Scientist: The surface this nanobody covers is a patch of aromatic and charged side chains on a glutaredoxin domain-containing protein from Cytophagales.

The target sequence is: MQKLKPLLYGTDWCPKTTGFRNYFQLMGISYEYFNVEKDPDAEQAVKDMNNGKIKFPMVVIGEKKLKNPSIQDLNIALNSYGLLTQEAE

The starting nanobody is: EVQLVESGGGVVQPGGSLRLSCAASGFTFSDYYMYWYRQAAGIERELIASIDTGGSTDYVDSVKGRFTISRDNSENTMYLQMNSLRAEDTGLYYCAAAYFDEDDNTWVIGYWGQGTLVTVSS

This is the structural model for those sequences.
Amino acid sequence: MQKLKPLLYGTDWCPKTTGFRNYFQLMGISYEYFNVEKDPDAEQAVKDMNNGKIKFPMVVIGEKKLKNPSIQDLNIALNSYGLLTQEAE
Amino acid sequence: EVQLVESGGGVVQPGGSLRLSCAASGFTFSDYYMYWYRQAAGIERELIASIDTGGSTDYVDSVKGRFTISRDNSENTMYLQMNSLRAEDTGLYYCAAAYFDEDDNTWVIGYWGQGTLVTVSS
């Protein structure tokens, strides 16, 4: 079984962040959410990925760092790490 | 030119009150999410309050009930009313603004003030 979890960096007020949380829950994908406004380590992580700027939402899957991806691009990354079922019912 | 200028800091006794202001210029203030952060000596900067474009607010637990963030879009100014001040509230208080980056469709906390000092001591 894959033990890799997508990491979602965002804020509680951001609709796209909420959309990714809902999508992961709908698809049954185990993920971790980090609030960049309340978690200094999360703030630093997004700075490290964005030339010192606090940008969100970010989705990190293994080595892929996705800036507010489309669902299509998100699914490509999820599938490449075996996190997306091919025949959802 | 974007500027965020904080004012209203000072020395106050425990239990006292201060009102901080953040005057904004160089951008359309009403379109921005606004934030107050603080930084005590030897501690990383922490978010303490936020206010969205519609006036909806959020606070960290340590200030909830004592601090009130507000904004006046006609004055391009955000405020922080601080009541029941404690020694642990001592620090440098910054305002910040978030904008939307259309090039990569992300929100960015990208504008910062230089801070106003609040000292709570007896």

How do they fit together?

Colleague: Every structure and every change in binding here is a computer prediction, with nothing measured. Numbering is sequential along each chain and follows no antibody scheme.

The binder's CDR3 lies along a target loop, with W107 and I109 making backbone-to-backbone hydrogen bonds to target F56 and I54, respectively. W107 also rests against target W13 and F56. Binder D101 and D104 form salt bridges with target K55, and D104 reaches target K67 too. From CDR1, Y33 touches target W13, while Y35 hydrogen-bonds to target W13 and E37. Each round mutates the best design so far, which we call the parent.

Scientist: What happens with Y35F, Y99M and I109V in the binder?

Colleague: Together they give a predicted loss. Y35F removes the hydroxyl available for hydrogen bonds to target W13 and E37, I109V shortens a side chain lying against target I54, and Y99M replaces a ring that only grazes target K53. The variant cannot be placed reliably, so the cause stays open.

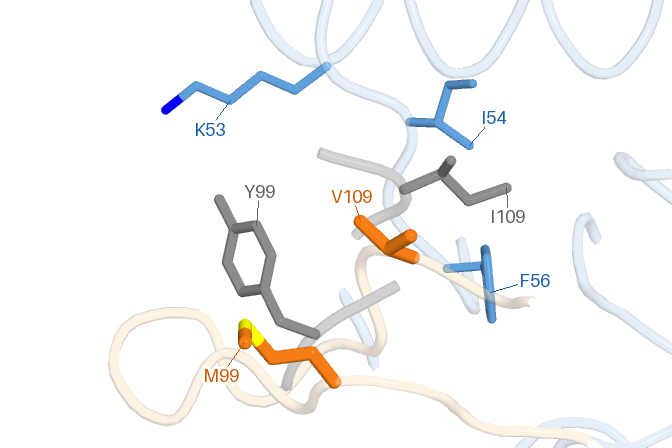
I109V and Y99M near target K53, I54 and F56, with old side chains gray, new ones orange and target residues blue. Dashes in these pictures mark polar contacts in a single prediction; the discussion ignores those that don't recur across predictions.

Scientist: How about F100Y, N105D and V108T, all in CDR3?

Colleague: That set is predicted to be deleterious. In the parent, F100 has no consistent partner, N105 has a backbone hydrogen bond to target N68, and V108 leans on target K53 and K55. All three replacements add polarity, but with no dependable model of the complex, their separate effects are unknown.

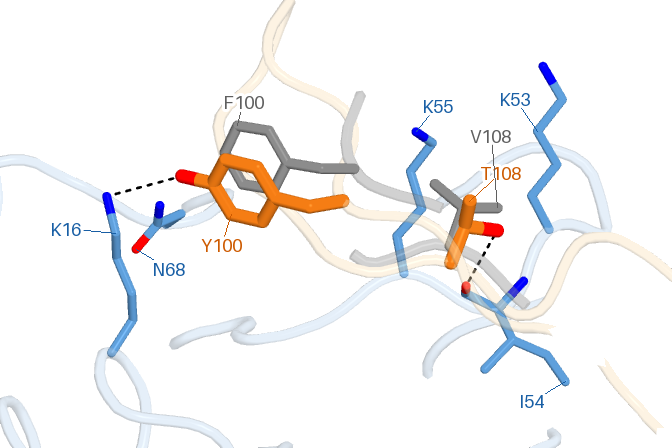
V108T and F100Y with target K16, K53 and K55.

Scientist: And Y33V, W107I and I109Y?

Colleague: They are predicted to weaken binding. Two aromatic side chains that touch target W13 become smaller, branched ones, while a bulky ring replaces the isoleucine beside target I54. That might spoil the fit, though the new arrangement is uncertain.

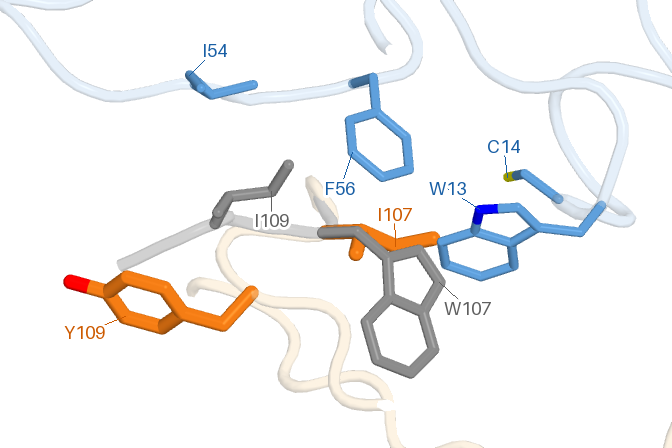
W107I and I109Y beside target W13, I54 and F56.

Scientist: What does the round with Y99W, N105A and W107F give?

Colleague: It is computed to be unfavorable. Phenylalanine offers target W13 and F56 less surface than tryptophan, and binder position 99 grows near target K53. Alanine could in principle keep the backbone bond to target N68, but no trustworthy structure shows what survives.

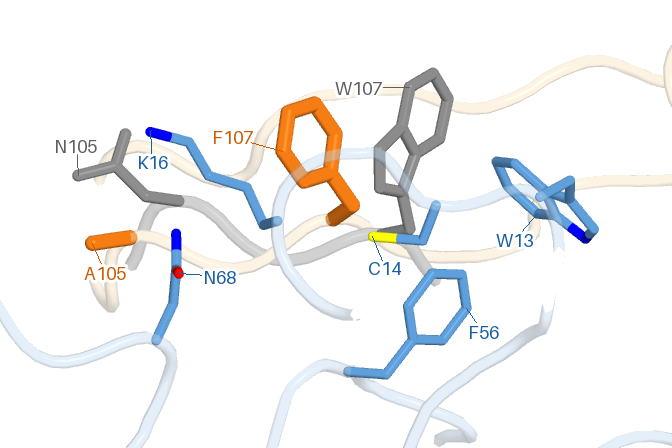
W107F and N105A with target W13, F56 and N68.

Scientist: What about Y33L alone, in CDR1?

Colleague: This is a predicted gain, and the variant becomes the parent. Leucine sits against target W13 as tyrosine does, so that contact does not need a ring. Elsewhere, binder Y37 gains a hydrogen bond to the backbone of target E37, binder L47 meets target K38, and binder I109 meets target F56. The smaller side chain may let the surrounding surface settle closer.

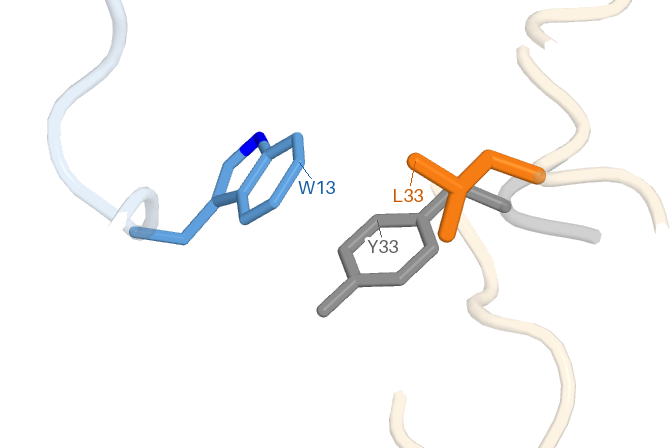
Y33L next to target W13.

Scientist: With L33 carried forward, what does D101Y do?

Colleague: It is predicted to weaken binding. The parent's aspartate pairs with target K55, and a neutral tyrosine cannot make that salt bridge. Lost charge or added bulk could be responsible, since the ring's position is unresolved.

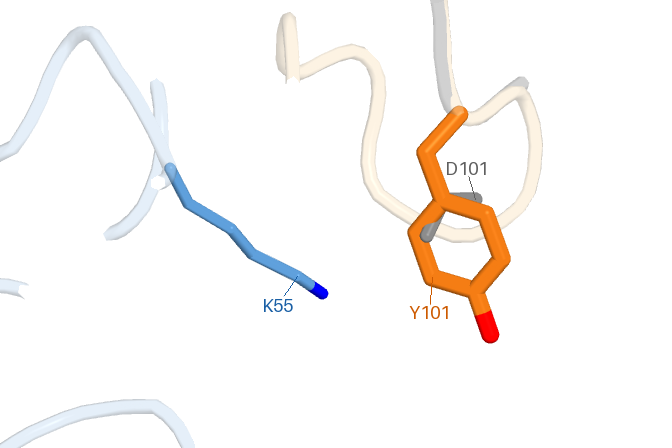
D101Y beside target K55.

Scientist: And N105Q, V108A and I109L?

Colleague: The result is a predicted loss. Alanine trims the side chain facing target K53 and K55, leucine moves the branch point beside target I54 and F56, and glutamine lengthens the residue bonded to target N68. These are conservative mutations, yet no clear binding arrangement emerges.

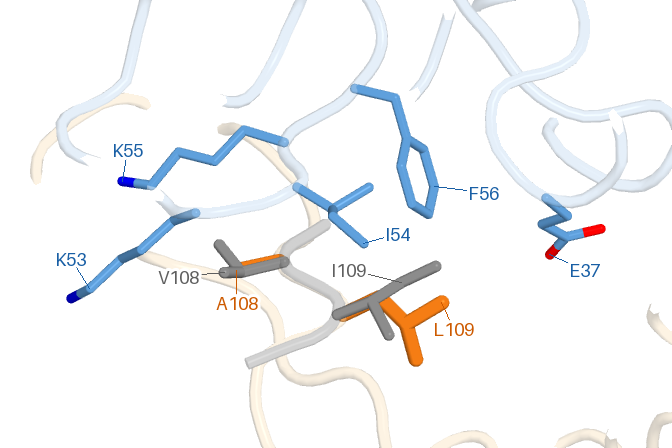
I109L and V108A with target K53, I54, K55 and F56.

Scientist: How do Y99F, T106F and V108K fare?

Colleague: They are computed to be strongly unfavorable. Binder T106 fits among target K55, F56 and K67, where a phenyl ring may be hard to accommodate. V108K brings positive charge toward target K53 and K55, and Y99F removes a hydroxyl at the margin. Crowding and repulsion are inferences from the parent, because the variant has no reliable placement.

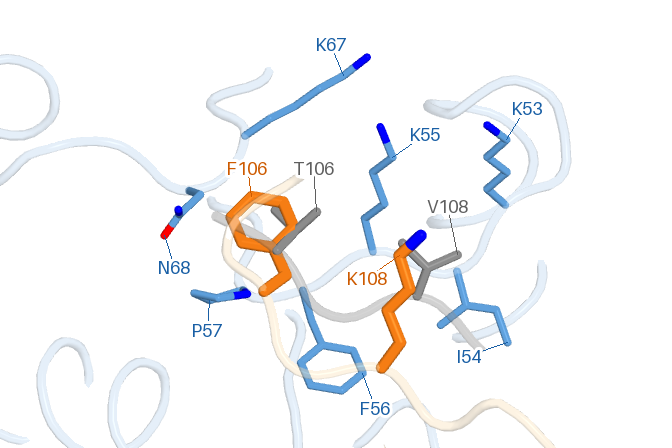
T106F and V108K among target K53, K55, F56 and K67.

Scientist: What comes of N105D, W107Y and I109G?

Colleague: A large predicted gain, and all three join L33 in the new parent. D105 keeps the backbone bond to target N68. Y107 keeps the packing against target W13 and F56 and the backbone bond to F56, and also touches target C14. G109 gives up side-chain packing with target I54 and F56 but retains its backbone bond to I54.

Nearby, binder Y35 now rests on target W13, and binder Y37 trades its bond to the backbone of target E37 for a side-chain hydrogen bond and packing. Binder E44 loses contact with target P40, and binder R45 loses its salt bridge to target E43. Less bulk in CDR3 may allow a better seat around target W13 and E37, but no single mutation can take the credit.

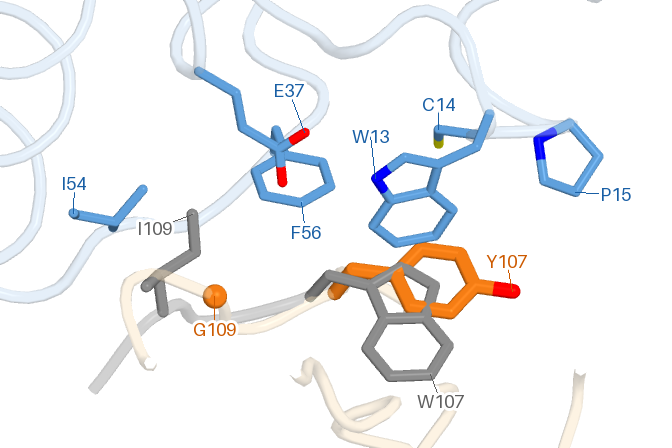
W107Y and I109G with target W13, C14, E37, I54 and F56.

Scientist: On that parent, what is the effect of T106K?

Colleague: It is predicted to be strongly deleterious. The threonine nestles against target F56 and K67. Lysine is longer and would carry a positive charge close to target K55 and K67, so both size and repulsion are plausible causes, though its contacts cannot be established.

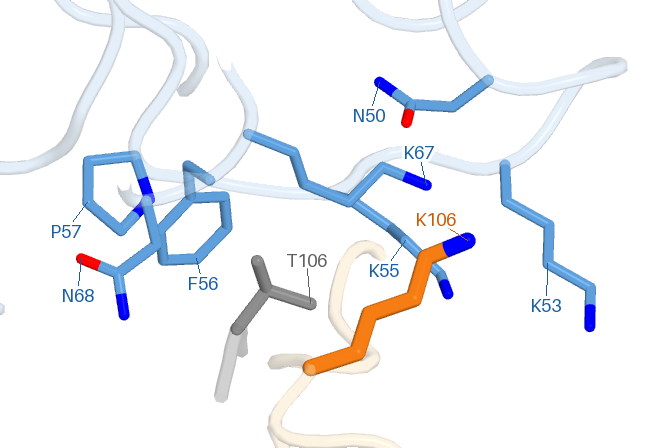
T106K laid onto the parent's pose, near target K55, F56 and K67.

Scientist: And G109H?

Colleague: That brings a large predicted loss. Glycine holds target I54 through the backbone alone, and an imidazole ring may obstruct such a close approach. The modelled complex is too uncertain to confirm this.

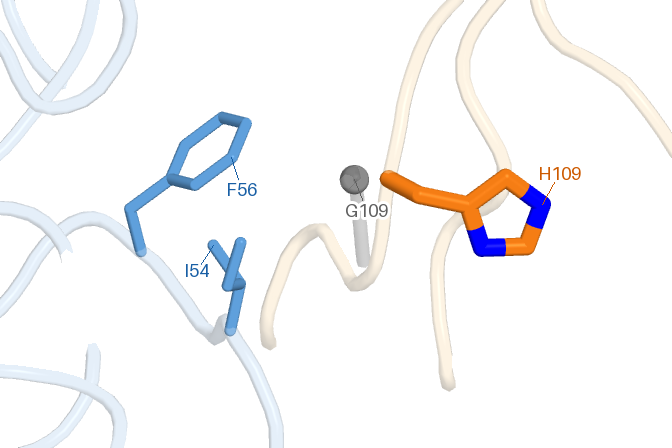
G109H beside target I54 and F56.

Scientist: What about D104V, Y107P and G109K together?

Colleague: They are predicted to weaken binding greatly. Valine cannot form the aspartate's salt bridges to target K55 and K67. Proline lacks both the aromatic ring and the backbone NH, which threatens the pairing with target F56, and lysine adds bulk beside target I54. Any of these could matter, and there is no credible bound structure to consult.

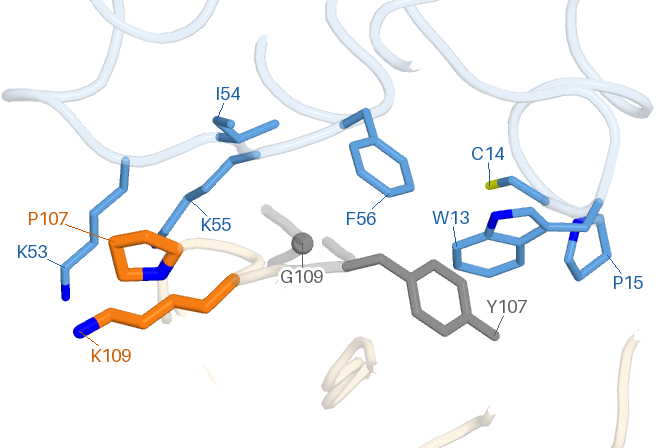
Y107P and G109K superimposed on the parent's pose, with target W13, I54 and F56.

Scientist: How does the round with F100R, T106P and V108L turn out?

Colleague: It is computed to be highly unfavorable. In this parent, F100 lies against target K16, so arginine would bring like charges together. Proline constrains the backbone beside target F56 and K67, and leucine enlarges the residue touching target K55. The variant finds no convincing position, which leaves these as possibilities.

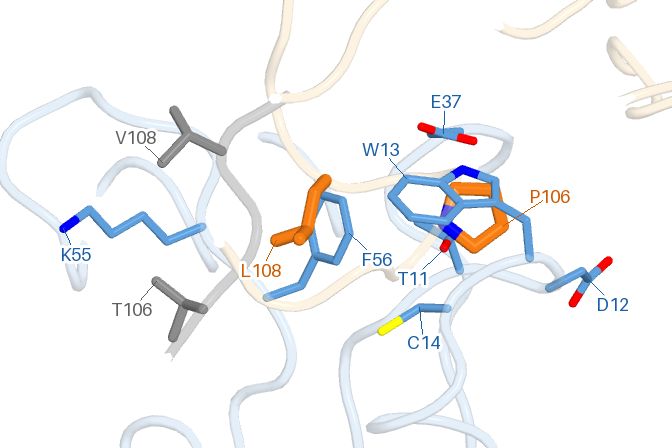
T106P and V108L overlaid on the parent's pose, with target W13, K55 and F56.

Scientist: What does Y107L do by itself?

Colleague: It produces a large predicted loss. Leucine still touches target W13, C14 and F56 and keeps the backbone bond to F56. However, target E37 loses its packing with binder Y37 and its backbone hydrogen bond with binder R45. Tyrosine's flat ring may seat the binder better, but the contacts only partly explain so large a difference.

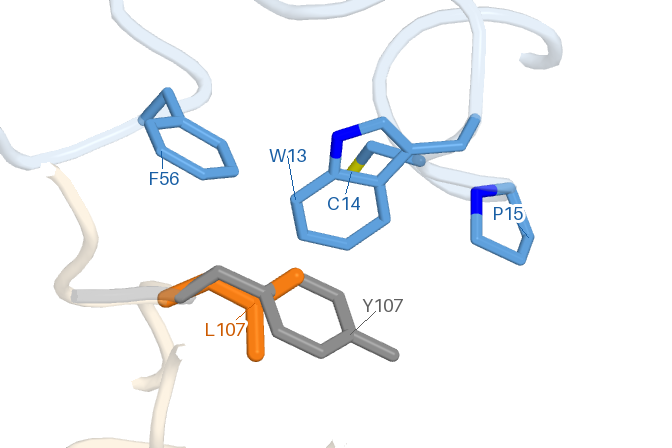
Y107L among target W13, C14, P15 and F56.

Scientist: And its neighbor, with V108W?

Colleague: This mutation is predicted to be strongly deleterious. Valine rests on target K55, between the two binder residues that pair with the target backbone. A large indole could disturb that stretch, although where it would sit is unclear.

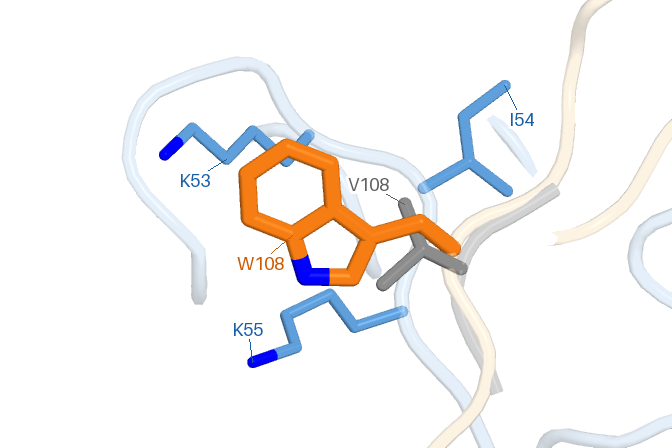
V108W near target K53, I54 and K55.

Scientist: What happens with T106Y?

Colleague: Binding is predicted to weaken sharply. Threonine's contacts with target F56 and K67 give way to a hydrogen bond and packing with target K55. Meanwhile, binder D101 and D104 both lose their salt bridges to K55, and D104 stops packing against K67. The tyrosine seems to make its new contacts at the expense of more valuable ones.

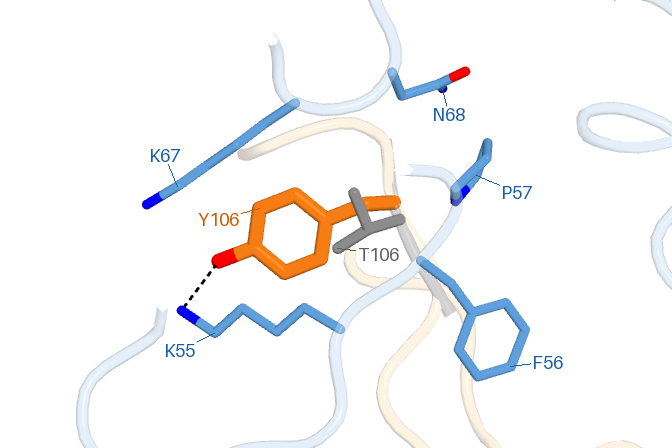
T106Y with target K55, F56 and K67.

Scientist: How about D104E, Y107W and V108T?

Colleague: The combination is computed to be very unfavorable. Glutamate keeps the charge facing target K55 and K67 but extends its reach. Tryptophan restores the starting ring beside target W13 and F56, and threonine adds a hydroxyl beside K55. With three mutations and no secure structure, this round does not isolate tyrosine against tryptophan.

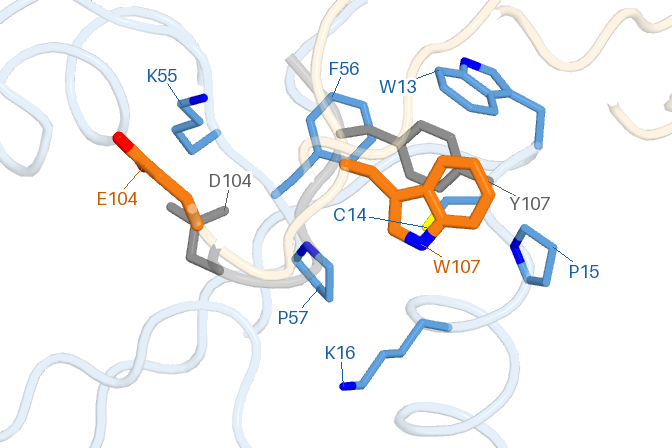
Y107W and D104E with target W13, C14, K55 and F56.

Scientist: What does G109T give?

Colleague: A predicted loss. Threonine preserves the backbone bond to target I54, adds a hydrogen bond to target E37, and touches E37, I54 and F56. Those extra contacts do not explain the result. Glycine's small size or backbone freedom may be worth more here.

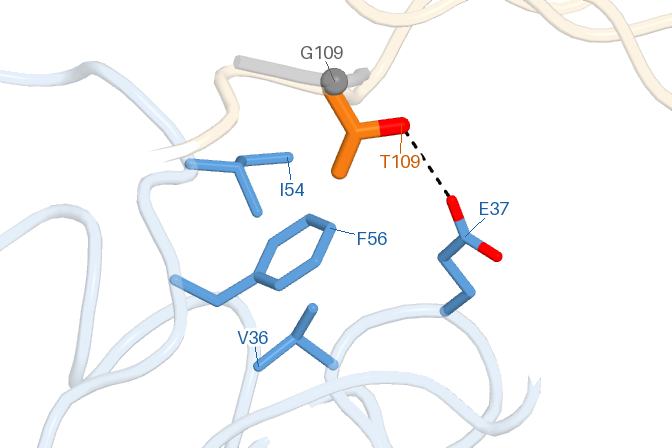
G109T beside target E37, I54 and F56.

Scientist: And Y35F alone?

Colleague: It is predicted to be neutral, so the parent keeps Y35. Phenylalanine still lies against target W13 but gives up the hydrogen bond and packing with target E37. Binder L33 also loses contact with W13, and binder R45 loses its bond to the E37 backbone, while binder Y107 gains contact with target K16. The hydroxyl appears dispensable in this parent.

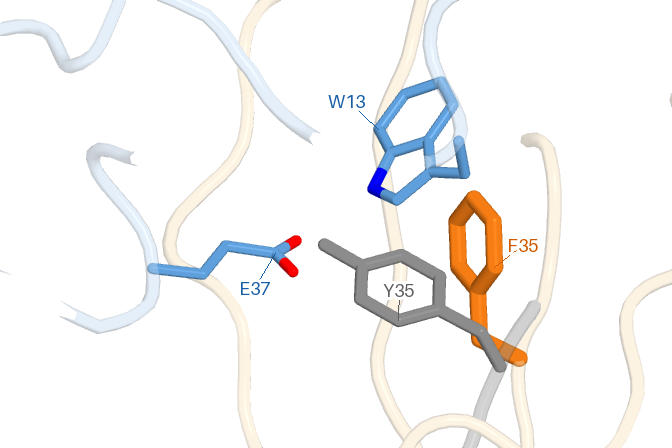
Y35F with target W13 and E37.

Scientist: Which design is best overall?

Colleague: The one carrying Y33L, N105D, W107Y and I109G, with a large predicted gain over the start and a confidently modelled interface.

Its sequence is: EVQLVESGGGVVQPGGSLRLSCAASGFTFSDYLMYWYRQAAGIERELIASIDTGGSTDYVDSVKGRFTISRDNSENTMYLQMNSLRAEDTGLYYCAAAYFDEDDDTYVGGYWGQGTLVTVSS

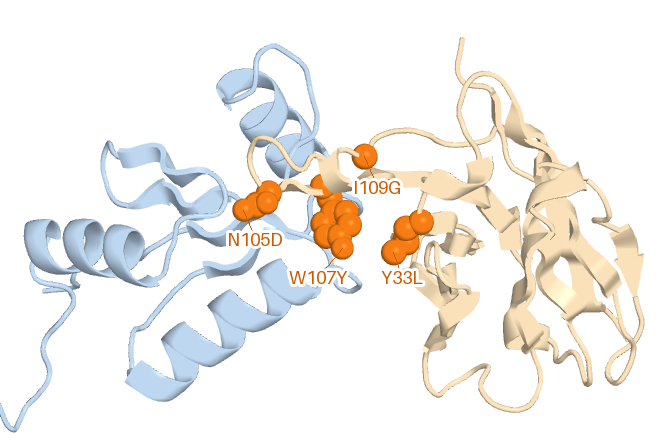
The whole final complex, with the target pale blue, the binder pale orange and side chains that differ from the start as orange spheres.

Scientist: So what does this target want from a binder?

Colleague: The predictions favor a CDR3 whose backbone pairs with target F56 and I54 through binder positions 107 and 109. They favor tyrosine at 107, against target W13, C14 and F56, and glycine at 109. Leucine at 107 and threonine at 109 both fall short despite keeping the backbone bonds. Compact side chains suit the adjacent positions, threonine at 106 and valine at 108. Binder D101 and D104 supply negative charge for target K55, with D104 also meeting K67, while binder D105 holds target N68 by a backbone bond.

Outside CDR3, the predictions favor leucine at binder position 33 and accept either tyrosine or phenylalanine at 35, both positions facing target W13. The framework also takes part, although no mutation tests it: binder Y37, R45 and W112 surround target E37, and binder E44 pairs with target K38.

They disfavor positive charge near the target's lysines, replacing the acids that pair with them, and bulky side chains at binder positions 106, 108 and 109, even where a larger residue makes new contacts.